Student: The site on this sorbitol dehydrogenase from Chloroflexota centres on a helix glycine, which has no side chain and leaves room among larger neighbours. What does a nanobody need to bind there?

The target is: MDILVNNAGVIVVSPIEDVTPEDWDLIFDVNAKGLFFLSQIACVPMRKQSSGKIINMASGAGRTGDAYAAAYSASKATVMSITRCFAMAMGAYNVNVNGIAPGIVRTPFWDKLDDEFAQIFGNDPGDRWNEIAENVVLGRPGVAEDVVPMAIFLAGSGSDYITGQTYNVEGGIVMS

The starting nanobody is: EVQLVESGGGLVQAGGSLRLSCVASGIPIKYYFMAWYRQPPGNERDWVATIYLGTIMYADSVKGRFTVSRDNAKNTLYLQMNSLEPEDTATYYCWDLRNNIWGQGTLVTVSS

Here is the predicted structure of the unmutated complex.
């Protein structure tokens, strides 16, 4: 096992008062618990070979929070902490553990999520997408092609002296 | 009540194939971390494979020979085992991370 990319993510959109224990458990089981234990499994061969790269997908929401995605935001902040913990534990074995915090990346999945936001806020589908584009410093939402080069860099030898870090790739929405 | 029931084990000649099933009840398996483990006679459980969202991982000893899949409509996890070797002889278990629940296991015996 040379490279593990933890690209797990589920989100439930709701105001804080409507977050259920079931939604909380779904989000944390997938975004945090699953990521932790998959990384634990991958670390076994990585320790034996004294090499490996783990890349964890966090989110800008894990840095800033989001009033309508509180459990998701909390889970993605947890991913950043897990990234640091594994980096500390695996450093002696020449294993790098880093993260990526993307902004909003337009995908077919996002279009479906945008419909859920429209129902909550009473606006048309796509209105949130246009609003996001206006607030991104680089003037557009992201696409998967914006994130892939960072993942490739963190997976390769160019990142050998980088560990425990989570990098923002979000067009200027989140500066940390 | 959450239950996992494995099936499909049996006696097979070296080089043969088997497909194991794990039927889940009381919880959906879609999205969630599920794994196959095996316990050879007189030994501890060894990890075999994991499926978790769009990620599938295999132990080096089974990579290229075993395939994990799931059928969400039947709430069933599968392990397709090809090119079986005598060292694949074990009781095979499915595992649900969420509840830390194991099935009862299904025995696979590979004769040389």
């Amino acid at each position: 096992m040379d490279i593990l990319v933890n690209n797990a993510g589920v989100i439930v959109v709701s105001p804080i008062e409507d977050v259920t224990p079931e939604d909380w458990d779904l989000i944390f089981d997938v975004n945090a618990k699953g990521l932790f234990f998959l990384s634990q499994i991958a670390c076994v061969p990585m320790r034996k070979q004294s090499s490996g790269k783990i890349i964890n997908m966090a989110s800008g929401a894990g840095r800033t929070g989001d009033a309508y995605a509180a459990a998701y935001s909390a889970s993605k902040a947890t991913v950043m902490s897990i990234t640091r913990c594994f980096a500390m534990a695996m450093g002696a074995y020449n294993v790098n553990v880093n993260g990526i915090a993307p902004g909003i990346v337009r995908t077919p999945f996002w279009d479906k999520l945008d419909d859920e936001f429209a129902q909550i806020f009473g606006n048309d589908p796509g209105d949130r997408w246009n609003e996001i584009a206006e607030n991104v410093v680089l003037g557009r939402p992201g696409v998967a092609e914006d994130v892939v080069p960072m993942a490739i860099f963190l997976a390769g030898s160019g990142s050998d002296y980088i560990t425990g870090q989570t990098y923002n790739v979000e067009g200027g929405i989140v500066m940390s | 009540e959450v239950q996992l029931v494995e099936s499909g084990g049996g006696l097979v000649q070296a080089g043969g194939s088997l497909r194991l099933s794990c039927v889940a009840s009381g919880i959906p398996i879609k999205y969630y971390f599920m794994a196959w483990y095996r316990q050879p006679p007189g030994n501890e459980r060894d990890w075999v494979a994991t499926i978790y969202l769009g990620t599938i991982m295999y132990a080096d000893s089974v990579k290229g020979r075993f395939t994990v899949s799931r059928d969400n409509a039947k709430n069933t996890l599968y392990l397709q085992m090809n090119s079986l070797e005598p060292e694949d002889t074990a009781t095979y278990y499915c595992w649900d991370l969420r509840n830390n629940i194991w099935g009862q296991g299904t025995l696979v015996t590979v004769s040389s």

Tutor: We can compare each variant with the reference, the best design so far. All structures and binding outcomes here are computer predictions, not measurements. Numbering is sequential along each chain, with no antibody scheme, which makes that target glycine G34.

Student: Binder F33, in CDR1, packs on target G34, F37, L38 and I41. Binder R98, in CDR3, touches target D29 and hydrogen-bonds through the backbone with K33. Does F33L with R98K make the binder less effective?

Tutor: Yes, it is predicted to be less effective, so neither is kept. The leucine holds only target F37 and L38, although the lysine adds a salt bridge to D29. Binder T50 and M57 reach target I41, while binder Y52 loses a hydrogen bond. We cannot assign the loss to either mutation.

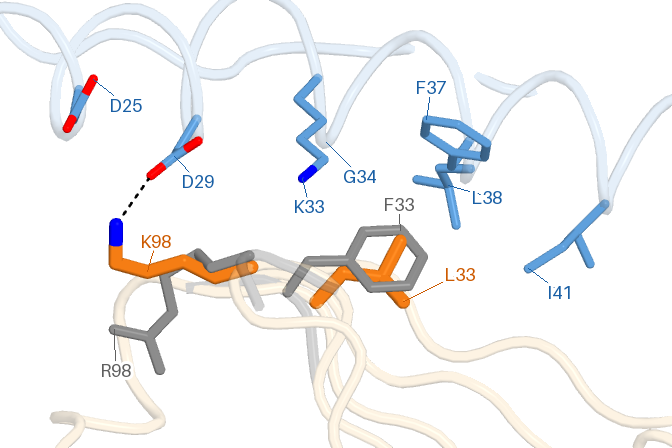
F33L and R98K near target D29, K33, F37 and L38, with old side chains gray, new ones orange and target residues blue. Dashes in these pictures mark polar contacts in a single prediction; the text counts only contacts that most of the models share.

Student: Binder Y52, in CDR2, packs on target A8, V30, G34 and L38 and hydrogen-bonds to the backbone of V30 and L35. True or false: Y52E would favor binding.

Tutor: False; predicted binding falls sharply, and no reliable pose emerges. Burying a charge in this largely nonpolar patch is probably too costly.

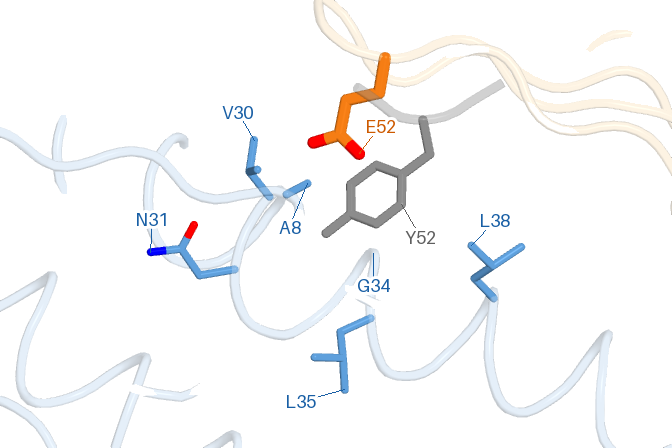
Y52E beside target A8, V30, G34, L35 and L38.

Student: Binder M57, also in CDR2, rests on target M1 and L38. Would M57I, combined with F33L and Y52L at the positions just discussed, mature affinity?

Tutor: Yes, predicted affinity rises, and this becomes the reference. Binder L52 keeps the tyrosine's packing partners without its hydrogen bonds, L33 covers target G34, F37 and L38, and I57 retains M1 and L38. Binder Y31 gains target V10, and R98 forms a salt bridge with D29. Compact nonpolar side chains may sit more closely on the helix, though no single mutation can take the credit.

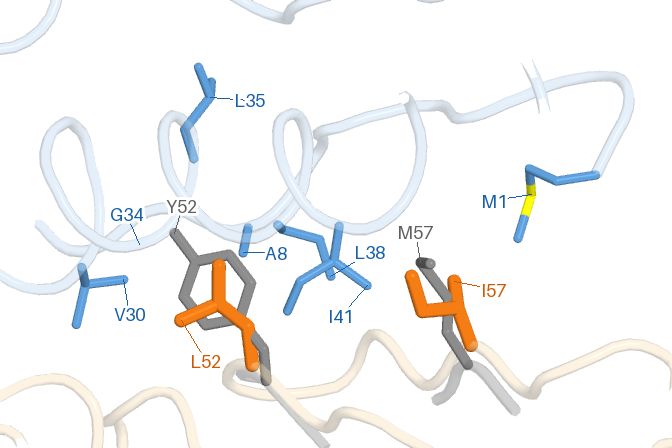
Y52L and M57I among target M1, A8, V30, G34 and L38.

Student: Binder R98 now has that salt bridge and its backbone hydrogen bond with target K33. After R98K alone, does binding go down?

Tutor: Yes, predicted binding goes down, so arginine stays. Lysine keeps the salt bridge, but the hydrogen bond disappears and binder L52 lets go of target V30. Charge alone seems insufficient; arginine's longer reach may help seat the binder.

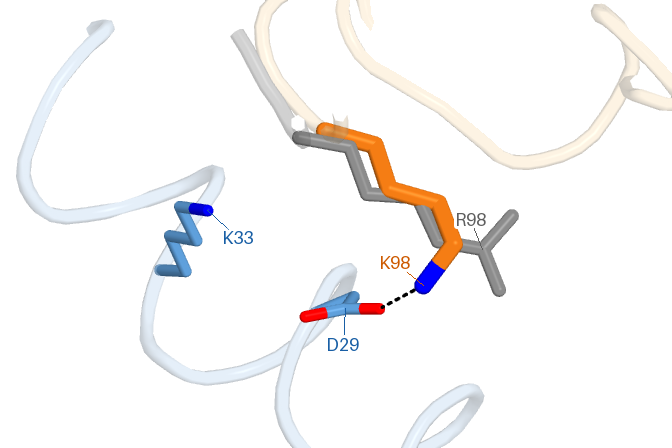
R98K beside target D29 and K33.

Student: Binder Y32, in CDR1, lies against target L26 and D29. Tell me what Y32S does to affinity.

Tutor: It greatly lowers predicted affinity, leaving the binder's placement uncertain. Serine keeps a hydroxyl but is probably too small to replace the ring's packing.

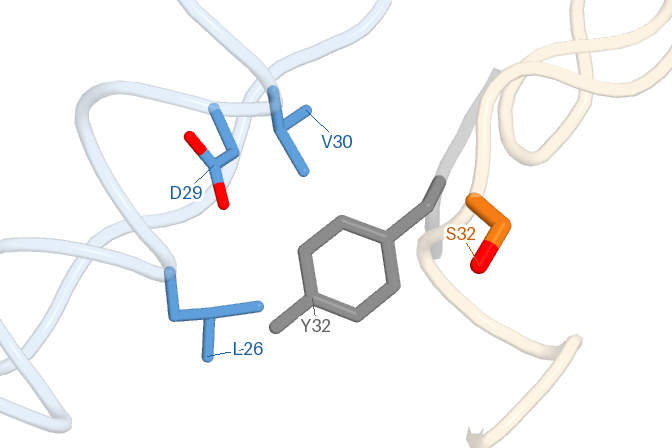
Y32S near target L26, D29 and V30.

Student: Binder L33 covers target G34, F37 and L38. Does L33Y make the binder less effective?

Tutor: Yes, far less effective in the prediction, with no dependable pose. The starting design accommodates phenylalanine here, so the ring alone may not be the problem. The added hydroxyl could crowd the helix or be buried without a partner.

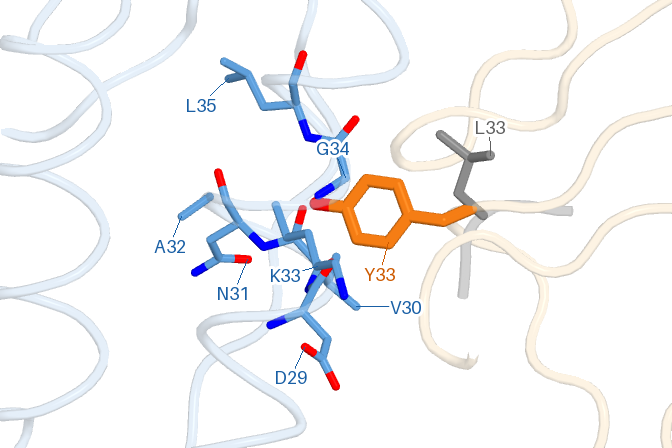
L33Y laid onto the reference's pose, near target V30, K33, G34 and L35.

Student: Binder L97, in CDR3, packs against target K33 and F37. True or false: L97W would favor binding.

Tutor: False; it is predicted to disfavor binding strongly, and no convincing complex forms. Leucine suits the phenyl ring and the lysine's nonpolar stem, whereas tryptophan is probably too bulky for the space.

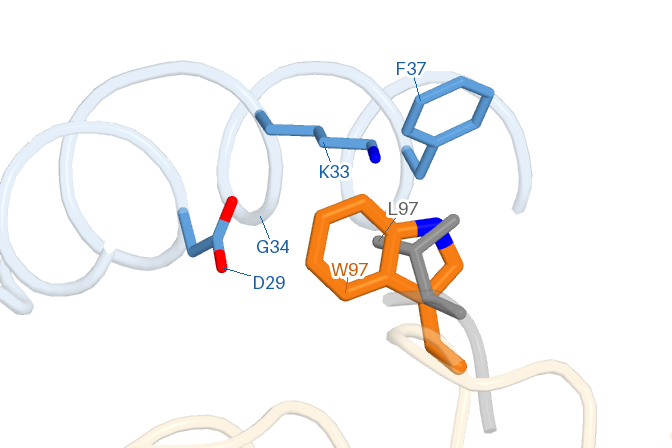
L97W beside target D29, K33, G34 and F37.

Student: Binder T55, in CDR2, only grazes target V5, A8 and L38, while R98 still engages D29 and K33. Would T55L with R98K mature affinity?

Tutor: No, predicted affinity erodes badly, and the pose becomes unreliable. R98K is unfavorable alone and may contribute, but there are no trustworthy contacts to explain so large a drop.

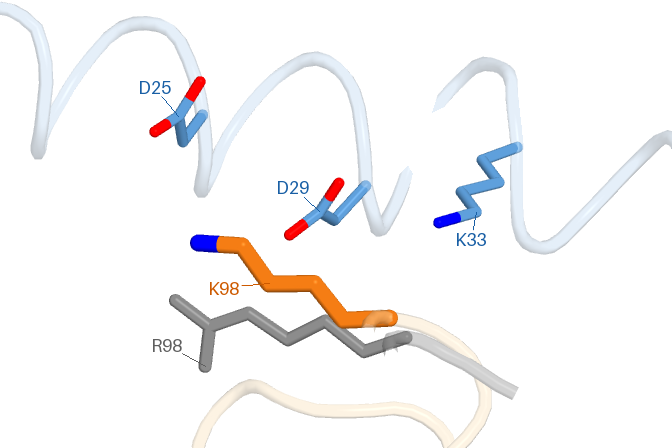
R98K near target D25, D29 and K33.

Student: Take T55L at that lightly touching position again, with N99F in CDR3, where the asparagine has no lasting target contact. Does binding go down?

Tutor: No, predicted binding goes up, and both mutations enter the reference. Binder L55 packs on target L38, while F99 makes no consistent contact. Binder Y31 loses target V10, and R98 loses its hydrogen bond with K33, so that bond appears dispensable. The added nonpolar packing may help, but an indirect effect of F99 is also possible.

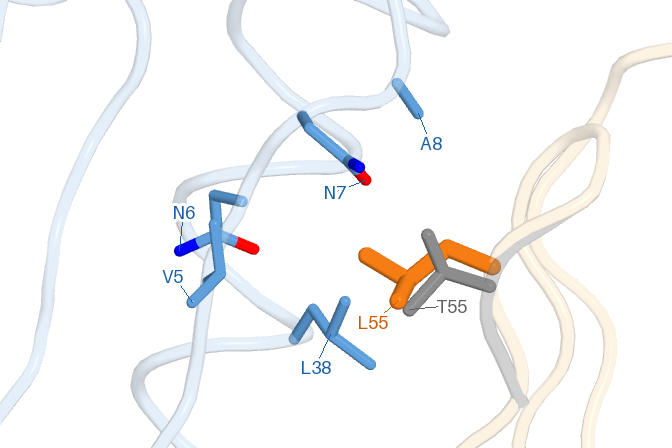
T55L beside target V5, N7, A8 and L38.

Student: In this reference, binder Y32 touches target L26 and D29, L33 touches G34 and L38, and T50, in CDR2, touches L38 and I41. Tell me what Y32W, L33I and T50N together do to affinity.

Tutor: They lower predicted affinity steeply, with no credible pose, so the reference stands. A larger ring, a branch close to the backbone and a polar amide against nonpolar residues could each disturb the fit.

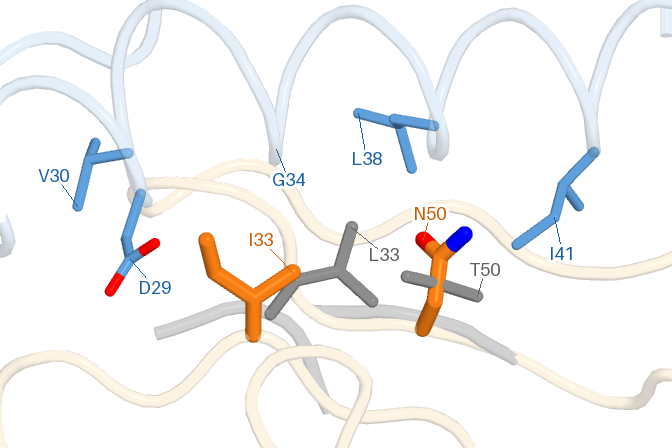
L33I and T50N laid onto the reference's pose, near target G34, L38 and I41.

Student: Binder Y31, in CDR1, packs on target L26; Y58, in CDR2, just brushes M1; and R98 rests on D29. Do Y31W, Y58K and R98N make the binder less effective?

Tutor: Yes, much less effective by prediction, and its position is unresolved. Asparagine gives up the length and positive charge that suit target D29, but the other mutations could matter as much.

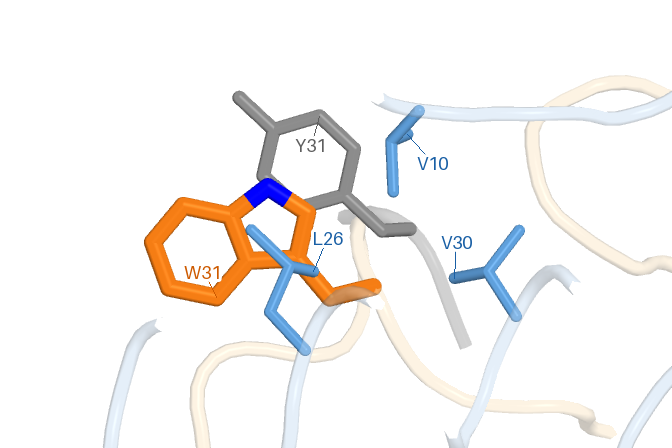
Y31W laid onto the reference's pose, near target V10, L26 and V30.

Student: Binder L52 sits on target A8, V30 and G34, with Y32 on L26 and D29, and Y58 skimming M1. True or false: Y32E, L52P and Y58S would favor binding.

Tutor: False; computed binding is far weaker, without a settled pose. Glutamate could repel target D29, and proline could distort CDR2, though their effects cannot be separated.

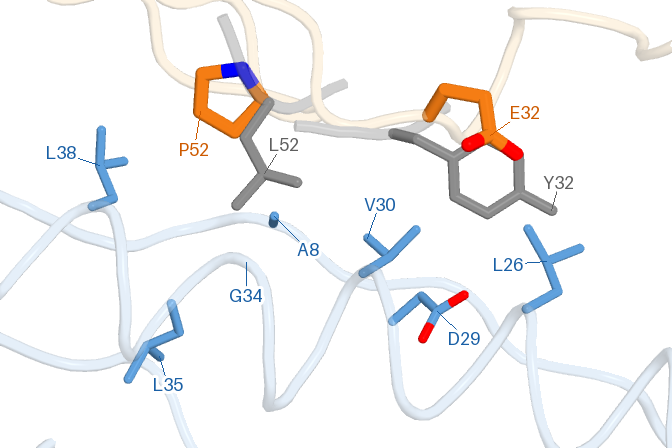
L52P and Y32E near target A8, L26, D29, V30 and G34.

Student: Binder L55 packs on target L38, L33 on G34 and L38, and Y32 on L26 and D29. Would Y32W, L33I and L55P mature affinity?

Tutor: No, expected affinity erodes severely, and no pose can be trusted. Both variants containing Y32W with L33I fare badly, which casts suspicion on that pair without clearing the proline.

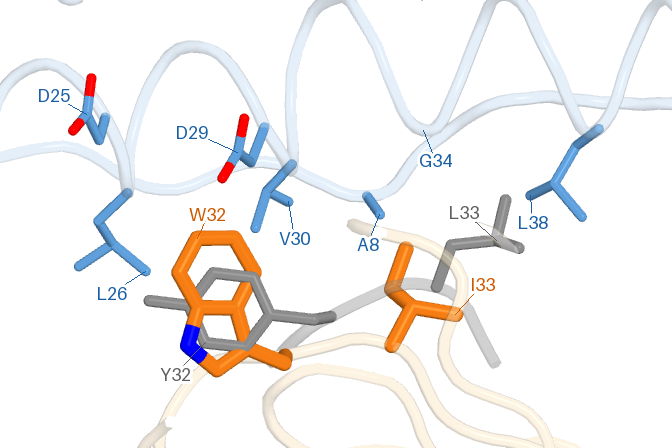
Y32W and L33I near target L26, D29, G34 and L38.

Student: Binder Y32 and L33 still lie along the helix from target L26 to L38, and T50 meets L38 and I41. After Y32H, L33A and T50R, does binding go down?

Tutor: Yes, predicted binding drops a long way, with no clear docking position. Histidine and alanine offer less packing surface, and arginine brings a long, charged side chain to a nonpolar patch. Any of these could be responsible.

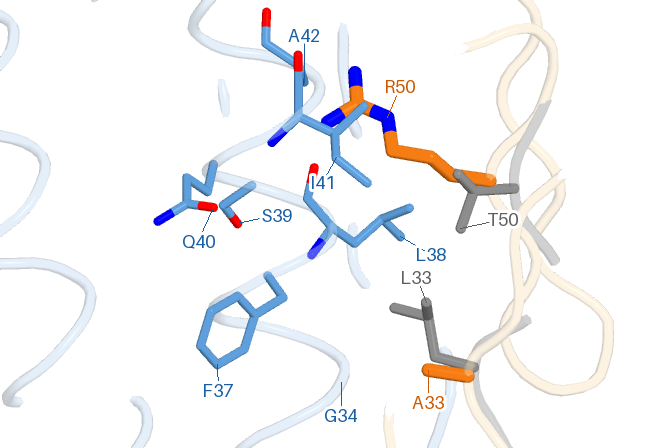
T50R and L33A laid onto the reference's pose, near target G34, F37, L38 and I41.

Student: Binder L55 has target L38 as its packing partner. Tell me what L55D does to affinity.

Tutor: It raises predicted affinity, giving a new reference. The aspartate trades target L38 for the loop at N7 and A8, packing on both and hydrogen-bonding to their backbone. Binder Y31 also regains target V10. Backbone amides can satisfy a carboxylate, which probably explains why a charge suits this edge of the site.

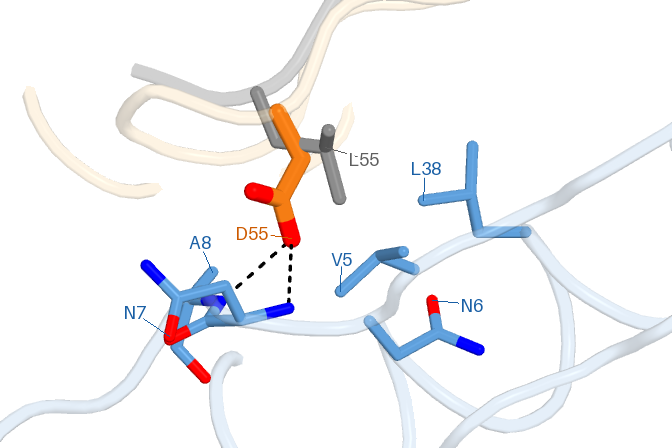
L55D beside target N7, A8 and L38.

Student: Which design is best overall?

Tutor: That one, carrying F33L, Y52L, T55D, M57I and N99F relative to the start. It is predicted to bind far better than the starting nanobody, with a confidently modelled interface.

Its sequence is: EVQLVESGGGLVQAGGSLRLSCVASGIPIKYYLMAWYRQPPGNERDWVATILLGDIIYADSVKGRFTVSRDNAKNTLYLQMNSLEPEDTATYYCWDLRFNIWGQGTLVTVSS

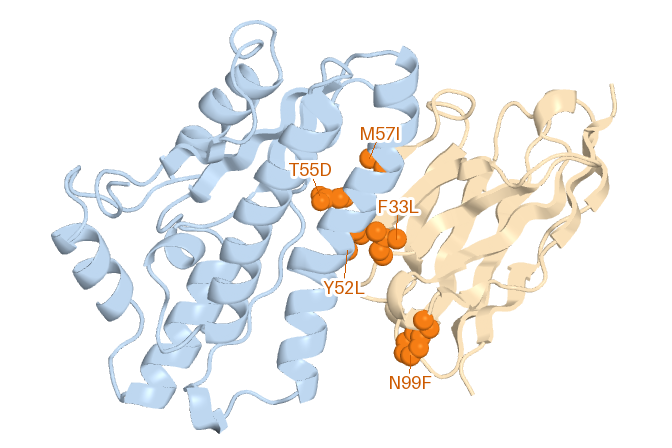
The whole final complex, with the target pale blue, the binder pale orange and side chains that differ from the start as orange spheres.

Student: So what does this target want from a binder?

Tutor: The predictions favor a close, nonpolar fit over target V30, G34, F37, L38 and I41. Binder L33 and L52 cover the glycine, with L97, I57, T50 and framework W47 packing around them. On one flank, they favor tyrosines at binder 31 and 32 against target L26, and arginine at 98 beside D29. On the other, they favor aspartate at binder 55 to bond with the backbone of target N7 and A8.

They disfavor glutamate at binder 52, tyrosine at 33, tryptophan at 97, serine at 32 and lysine at 98. The CDR2 prolines and the replacements at binder 50 also fare poorly, but only in combinations, so that warning is less certain.